# Shaping a minibinder against a DUF1398 family protein

Target, a DUF1398 family protein from a Deltaproteobacteria bacterium: MSPEVYAAIHDCAVESSLGKLHFGEVLRRLSAAGVESYHADYRDGHTRYYLPNGDTTAVLLGHEHPPIAEALDADALQEAIRGSQRGDVRYPEFIVRSCAAGCVGYVVWIAGRHVTYFGRRGEQHVERFPASL

Starting binder, 92 residues: SEEERERLKKRAYELDQKISAKLLKLSNALKAGDGSMSKEEIKELLKEVKKNMKELEEVLDKMPPEEAEKFRVVFEFYKKKYKKLKEKFKKQ

The predicted pose of the binder on its target:
């Protein structure tokens, strides 16, 4: 992992966790750094970033998530996702709402232009990027 | 100097990456059913993480506060994770 790419990933993750970025800005910065996908695992507290050349790195930011609901509430999750995509919901709020909706993590497929969200029982919810992103 | 600021910043990212990677390795090694590392190897890795954390803190103390802030945010998570992993190791 080049130092410049790691710094871009690290800074993006920190600023997002502080509520300074909306989702579109996160996507733009990570895409510019060459990230093709990233996987956030709420319970493990790491987000892993993947580049096309096989390089990966992990950032430790998410181990203090709020309690995660037992069952996936797809409607509540979709509302939080769409708020995030519009730029109305920043990441700290998104974490609270997605945990309350039973989400344990997600994979953002930057090249695939969608996100897959997971529940405790392997429930999946797929949401595409809006065309404006 | 500008050159010293850039050198410190580069070093902070290097140490941050080392600490994050080692904490993840420890976390995986201490999960039930993993057995990838001996107790001696885990103990040595814990010592390496603590050393890297001390080095990072020293670097951050020399940086302008506004530049160090993003590293200090993550450093607090590293301290909590390290403490939990050390306690988990002692119970095994």
């Amino acid at each position: 992992m080049s130092p410049e790419v790691y710094a871009a990933i690290h800074d993006c993750a920190v600023e997002s966790s502080l509520g300074k970025l909306h989702f579109g800005e996160v996507l733009r910065r990570l895409s510019a750094a060459g990230v093709e996908s990233y996987h956030a695992d709420y319970r493990d507290g790491h987000t892993r970033y993947y580049l096309p050349n096989g390089d990966t790195t992990a950032v430790l930011l998410g181990h203090e998530h709020p309690p995660i609901a037992e069952a996936l509430d797809a409607d509540a999750l979709q509302e939080a996702i769409r708020g995030s995509q519009r730029g109305d919901v920043r990441y700290p709020e998104f974490i609270v709402r997605s945990c309350a909706a039973g989400c344990v993590g997600y994979v953002v497929w930057i090249a695939g232009r969608h996100v897959t969200y997971f529940g405790r029982r392997g429930e999946q919810h797929v949401e595409r990027f809006p065309a404006s992103l | 100097s500008e050159e010293e600021r850039e050198r410190l910043k580069k070093r902070a990212y290097e140490l941050d990456q080392k600490i994050s990677a080692k904490l993840l390795k420890l976390s995986n090694a201490l999960k039930a059913g993993d057995g990838s590392m001996s107790k001696e190897e885990i103990k040595e890795l814990l010592k390496e993480v603590k050393k890297n954390m001390k080095e990072l803190e020293e670097v951050l103390d020399k940086m302008p506060p506004e530049e160090a802030e993003k590293f200090r945010v993550v450093f607090e998570f590293y301290k909590k994770k390290y403490k939990k992993l050390k306690e988990k190791f002692k119970k095994q």

The site on the target comprised a helical face, from Tyr6 to Leu18, and neighboring strands and loops carrying His46 and Ala58 through Glu64. The binder met it mainly with helices 1 and 3. All structures and binding outcomes here were computed, and none was measured. Each step started from the working design, the best found up to then.

## Step 1: D16S

Here is what D16S did to the binder: it raised predicted affinity. Binder Asp16, in helix 1, had hydrogen-bonded to target Tyr6 and His10, whereas serine only grazed them. The contacts did not explain the gain, though a smaller, neutral group may have been cheaper to bury. Ser16 was kept.

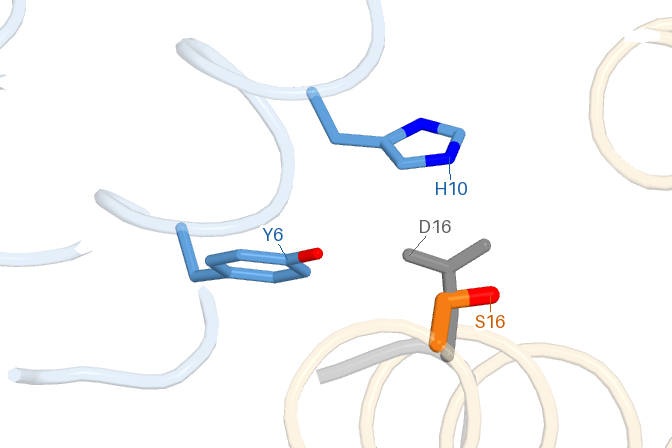
D16S beside target Tyr6 and His10, with the old side chain gray, the new one orange and target residues blue. In every panel, a dashed line is a polar contact in that particular model; the text goes by what most predictions agree on, which may be fewer bonds.

## Step 2: S20F

Predicted affinity following S20F fell sharply. Binder Ser20, in helix 1, had hydrogen-bonded to the backbone of target Ala58 and Leu60. Phenylalanine lay against that strand without those bonds, the binder shifted, and its Tyr13 lost contact with target Ala7, His10 and Asp11. The rigid ring probably fitted poorly here, and Ser20 stayed.

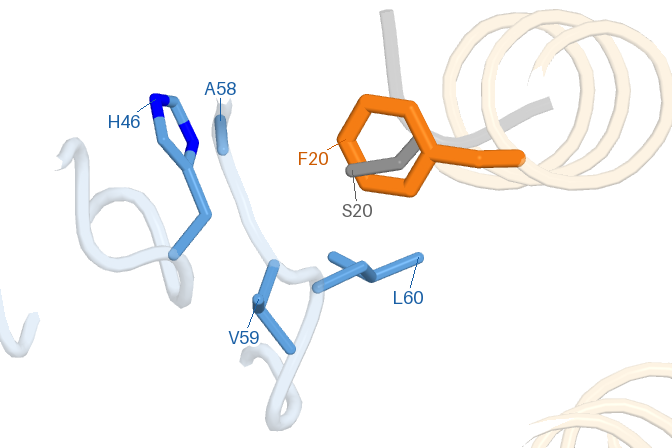
S20F with target His46, Ala58, Val59 and Leu60.

## Step 3: K70S

K70S left predicted binding about as it was. Binder Lys70, in helix 3, gave up a salt bridge to target Asp11, and serine touched Val14 instead. The bridge apparently contributed little, as is common for exposed ion pairs. Lys70 was retained.

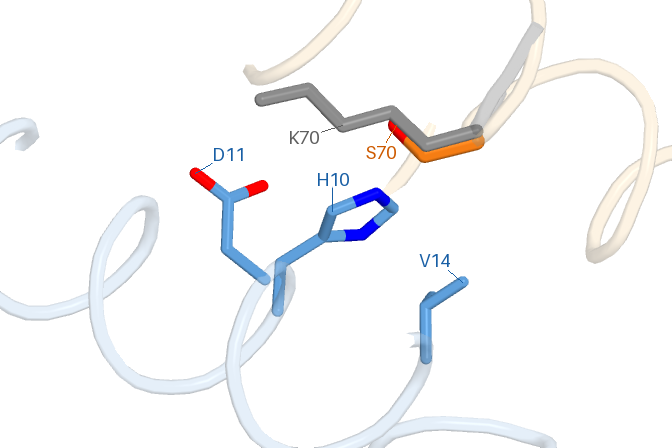
K70S near target His10, Asp11 and Val14.

## Step 4: L24H, V74F and K84E

Together, L24H, V74F and K84E lowered predicted affinity. Binder His24 rested on target His46, as leucine had. In helix 3, Phe74 pressed against target His10, Val14 and Val59 through Leu61, where valine had made only glancing contact, and Glu84 lost lysine's contact with target His63. Hydrogen bonds to target Asp44 also disappeared. Crowding at position 74 or the charge reversal could have been responsible, and all three were dropped.

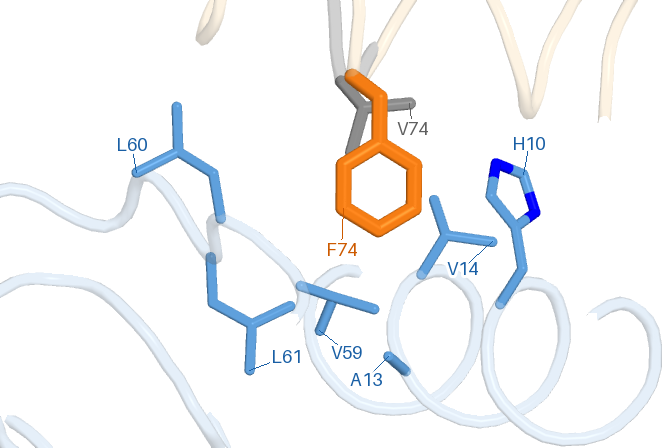
V74F among target His10, Ala13, Val14, Val59, Leu60 and Leu61.

## Step 5: Y13W, F71Q and F77Y

Predicted affinity after Y13W, F71Q and F77Y was far lower, and no reliable bound structure emerged. Binder Tyr13 had lain along target Tyr6, Ala7 and His10 while hydrogen-bonding to Asp11. Binder Phe71 had covered target His10, and Phe77 had covered Leu60 through Gly62. Losing the tyrosine hydroxyl or making those nonpolar contacts more polar might each have hurt. None was kept.

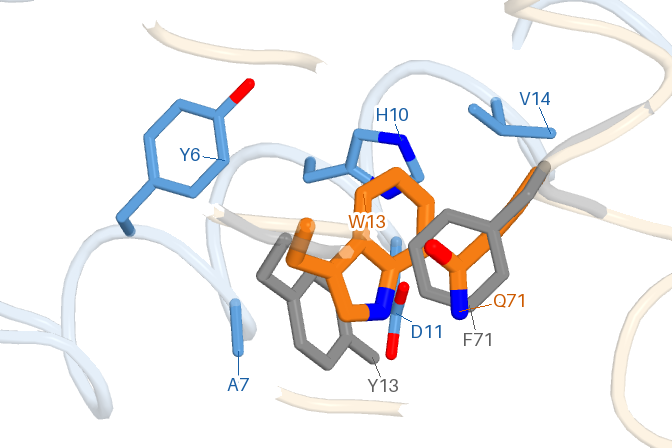
Y13W and F71Q, laid onto the earlier pose, with target Tyr6, Ala7, His10, Asp11 and Val14.

## Step 6: L24V, F71L and F77W

L24V, F71L and F77W strengthened predicted binding. Binder Val24 and Leu71 preserved the contacts with target His46 and His10 using smaller side chains. Binder Trp77 traded target Leu60 and Leu61 for Val14 and Ser17, still touching Gly62. Helix 1 also picked up target Met1 and Pro3, although the salt bridge to Asp11 was lost. The set may have seated the binder better, but no single substitution could be credited. All three were carried forward.

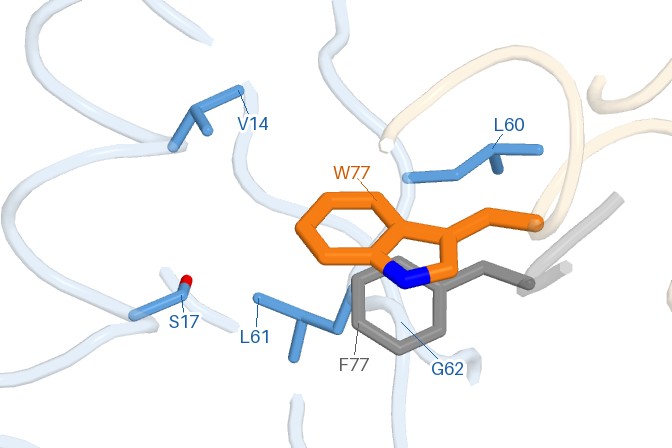
F77W with target Val14, Ser17, Leu60, Leu61 and Gly62.

## Step 7: S20Q

Here is what S20Q did: it cut predicted affinity substantially. Glutamine stretched along target Ala58 through Leu60, hydrogen-bonding to the backbone of Leu60 where serine had bonded to that of Ala58. Binder Gln17 meanwhile lost its hydrogen bonds to target Met1 and Thr57. In this setting, the longer side chain seemed to disturb its neighbors. The working design kept serine.

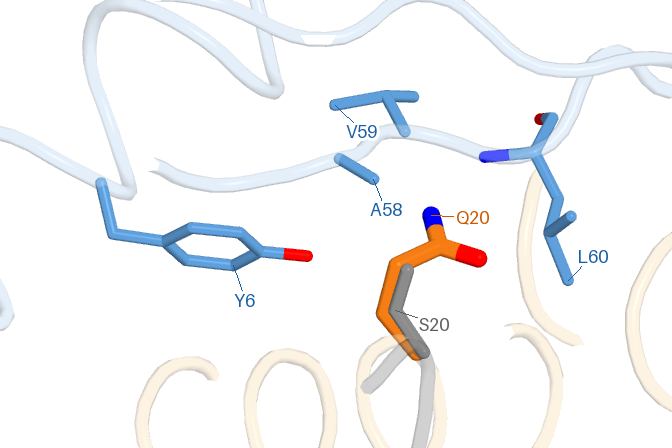
S20Q beside target Tyr6, Ala58, Val59 and Leu60.

## Step 8: S20Q, A21E and V74S

Predicted affinity following S20Q, A21E and V74S increased. Binder Gln20 hydrogen-bonded to target Tyr6 and the Leu60 backbone. Binder Ala21 had made no consistent contact, but Glu21 formed a salt bridge with target Arg48 and a hydrogen bond to the Ala58 backbone. Binder Ser74 added a hydrogen bond to target His10, which valine had merely leaned on.

Since S20Q alone had been damaging, one or both companions evidently changed the balance. Glu21 may have helped by taking over serine's former partner, Ala58. All three entered the working design.

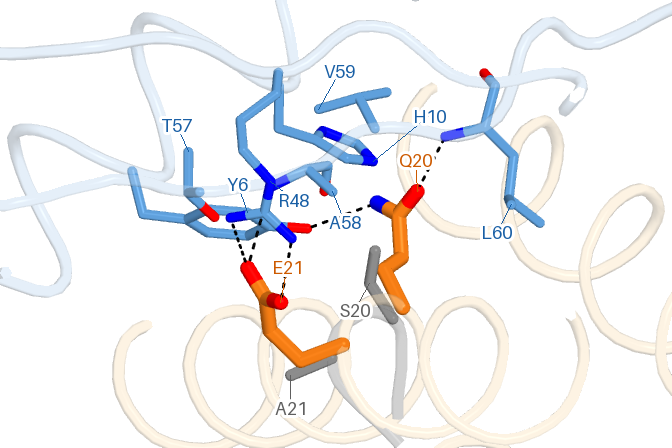
S20Q and A21E with target Tyr6, His10, Arg48 and Thr57 through Leu60.

## Step 9: L71M, V73G and K84Q

L71M, V73G and K84Q greatly weakened predicted binding, leaving the binder's placement uncertain. In helix 3, Leu71 had touched target His10, Val73 had covered Val14 and Leu18, and Lys84 had paired with Glu64. Glycine removes a side chain and tends to destabilize helices, making it a plausible but unproven culprit. The set was discarded.

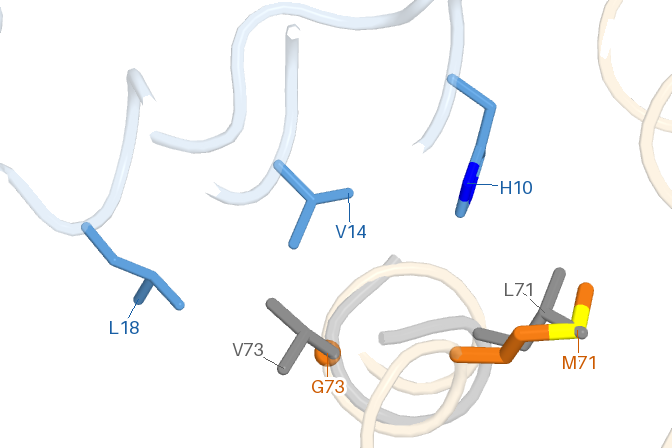
V73G and L71M, laid onto the earlier pose, with target His10, Val14 and Leu18.

## Step 10: W77L

Here is what W77L did: it left predicted affinity roughly unchanged. Binder Trp77 had spanned target Val14, Ser17, Leu60 and Gly62, while leucine reached only Gly62. The large ring therefore seemed dispensable, but with nothing gained, it stayed.

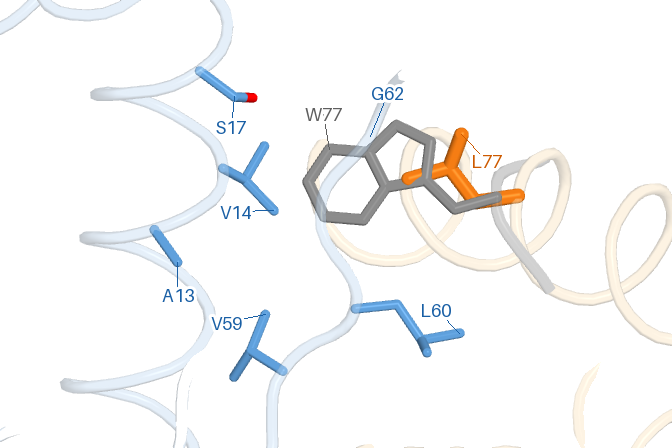
W77L among target Ala13, Val14, Ser17, Val59, Leu60 and Gly62.

## Step 11: Y13I, S16W and Q20M

Predicted affinity after Y13I, S16W and Q20M dropped steeply, with no dependable model of the complex. These removed the helix 1 side chains that hydrogen-bonded to target Asp11, Tyr6 and the Leu60 backbone, and put a bulky ring at position 16. Lost polar pairing and crowding were both possible causes. None was adopted.

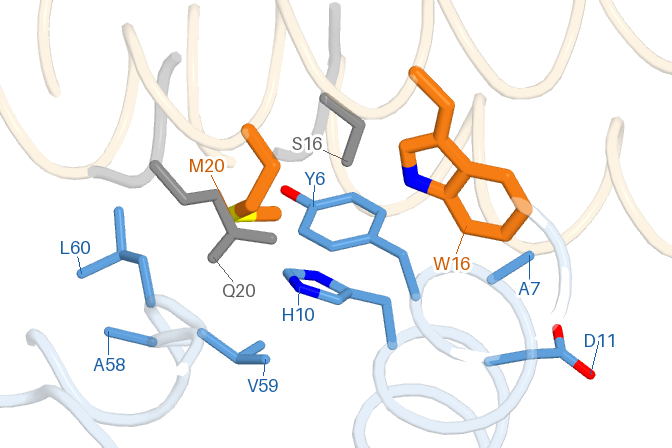
Q20M and S16W with target Tyr6, Ala7, His10, Asp11 and Ala58 through Leu60.

## Step 12: L23D, L71K and V73I

L23D, L71K and V73I severely weakened predicted binding, and again the binder could not be placed reliably. Binder Leu23 had brushed target Leu60, and Leu71 had rested on His10. Charges at these nonpolar positions seemed likelier to be at fault than the conservative change opposite target Val14 and Leu18, though they were not tested separately. The working design stood.

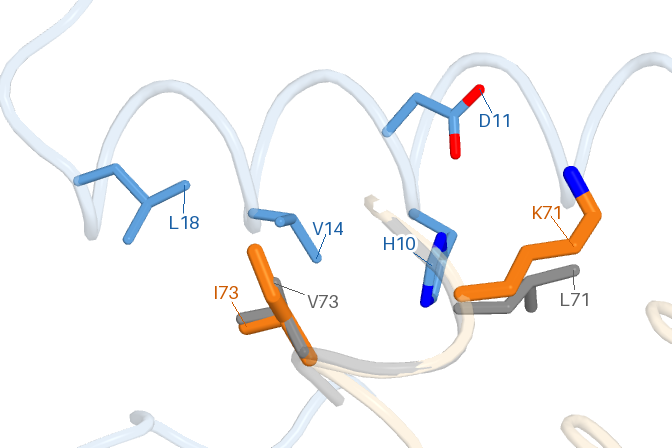
V73I and L71K, laid onto the earlier pose, with target His10, Asp11, Val14 and Leu18.

## Step 13: Q17Y

Here is what Q17Y did: it held predicted affinity about level. Binder Gln17 had touched target Tyr6 and hydrogen-bonded to Thr57, and tyrosine packed against both. Added packing, or a new salt bridge from binder Lys70 to target Glu15, may have offset the lost hydrogen bonding. Gln17 remained.

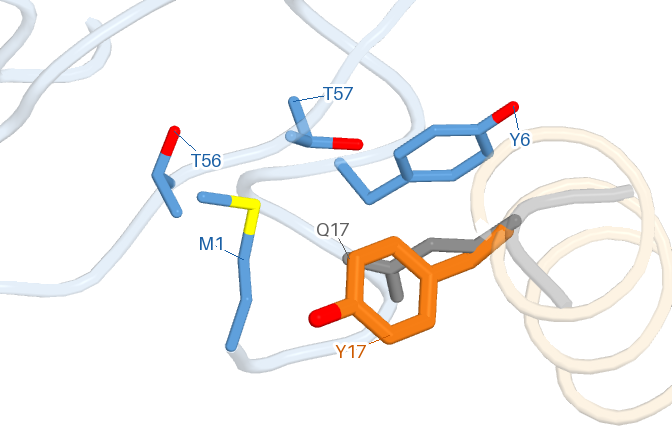
Q17Y near target Met1, Tyr6, Thr56 and Thr57.

## Step 14: L23V

Predicted affinity following L23V was essentially maintained. Valine sat more firmly against target Leu60 than leucine had, but binder Trp77 lost its contact with that residue. The two effects may have canceled, and Leu23 was kept.

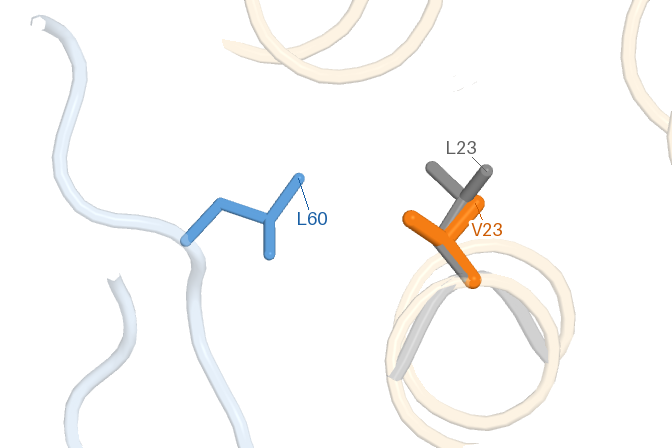
L23V beside target Leu60.

## Step 15: S16L, K70R and Y78S

S16L, K70R and Y78S left predicted binding much as it was. Binder Arg70 formed salt bridges with target Asp11 and Glu15, which lysine had only touched. However, binder Leu16 exchanged a hydrogen bond to target Tyr6 for packing on His10, and Ser78 gave up most of tyrosine's contact with target Leu60. Gains and losses may have balanced, or all been small. The set was not kept.

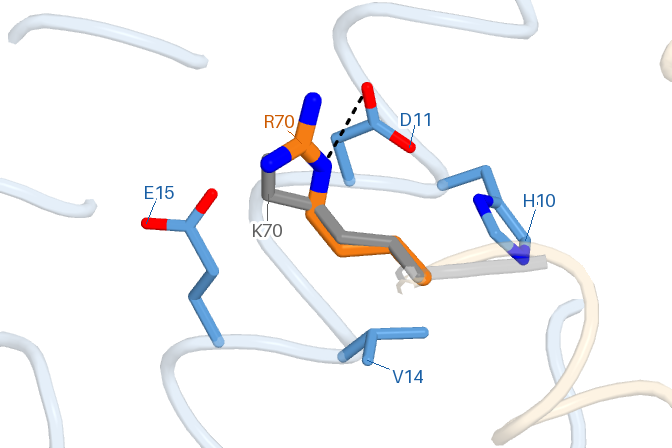
K70R with target His10, Asp11, Val14 and Glu15.

## Step 16: Q17F, Q20N and K39R

With Q17F, Q20N and K39R, predicted affinity hardly moved. Binder Phe17 replaced hydrogen bonding with packing on target Met1, Tyr6 and Thr57. Binder Asn20 preserved glutamine's bonds to target Tyr6 and the Leu60 backbone, suggesting that either amide could serve. Position 39, in helix 2, stayed off the interface. The working design was unchanged.

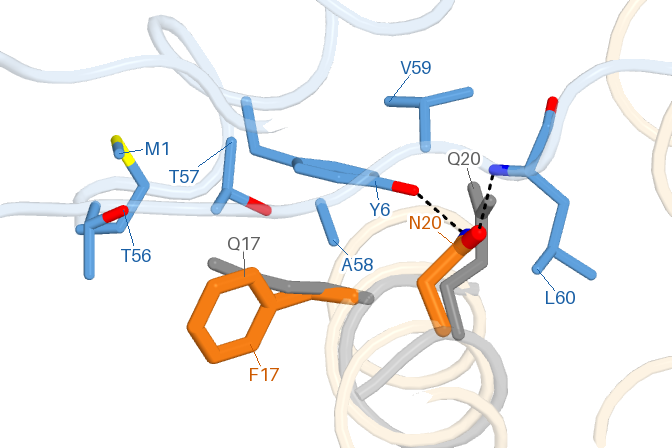
Q20N and Q17F with target Met1, Tyr6 and Thr56 through Leu60.

## The final design

The best design came from step 8 and carried D16S, S20Q, A21E, L24V, F71L, V74S and F77W. It was predicted to bind far better than the starting design, with a confidently modelled interface.

Final sequence: SEEERERLKKRAYELSQKIQEKLVKLSNALKAGDGSMSKEEIKELLKEVKKNMKELEEVLDKMPPEEAEKLRVSFEWYKKKYKKLKEKFKKQ

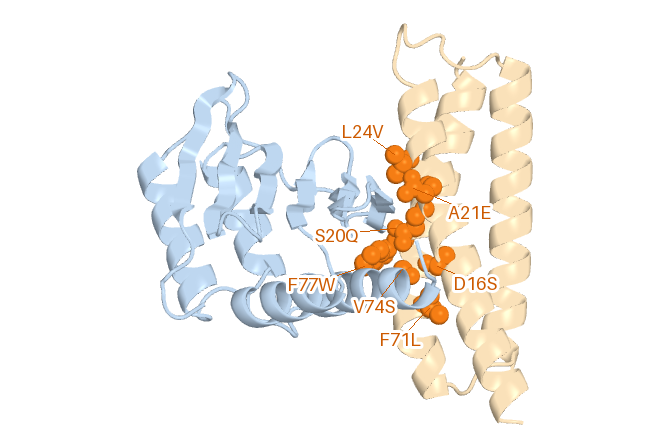
The final complex, with the target pale blue, the binder pale orange and side chains differing from the start as orange spheres.

## What this target wants

On binder helix 1, the predictions favored Tyr13 along the target helix at Asp11, and serine over aspartate at position 16. They favored a polar residue at 20 that bonds to the target's strand backbone, with glutamine paying off only alongside Glu21, facing target Arg48, and Ser74, facing His10.

The best models also used nonpolar binder side chains at 24 against target His46, at 71 against His10, at 73 against Val14 and Leu18, and at 77 near Gly62. Binder positions 17 and 70 tolerated varied chemistry, and neither extra packing nor extra salt bridges guaranteed a predicted gain.

The predictions argued most clearly against phenylalanine, or glutamine introduced alone, at binder position 20. Replacing Tyr13, adding bulk at 74, putting glycine at 73, charging 23 or 71, and removing the positive charge at 84 also looked risky, though each was tested only in combination.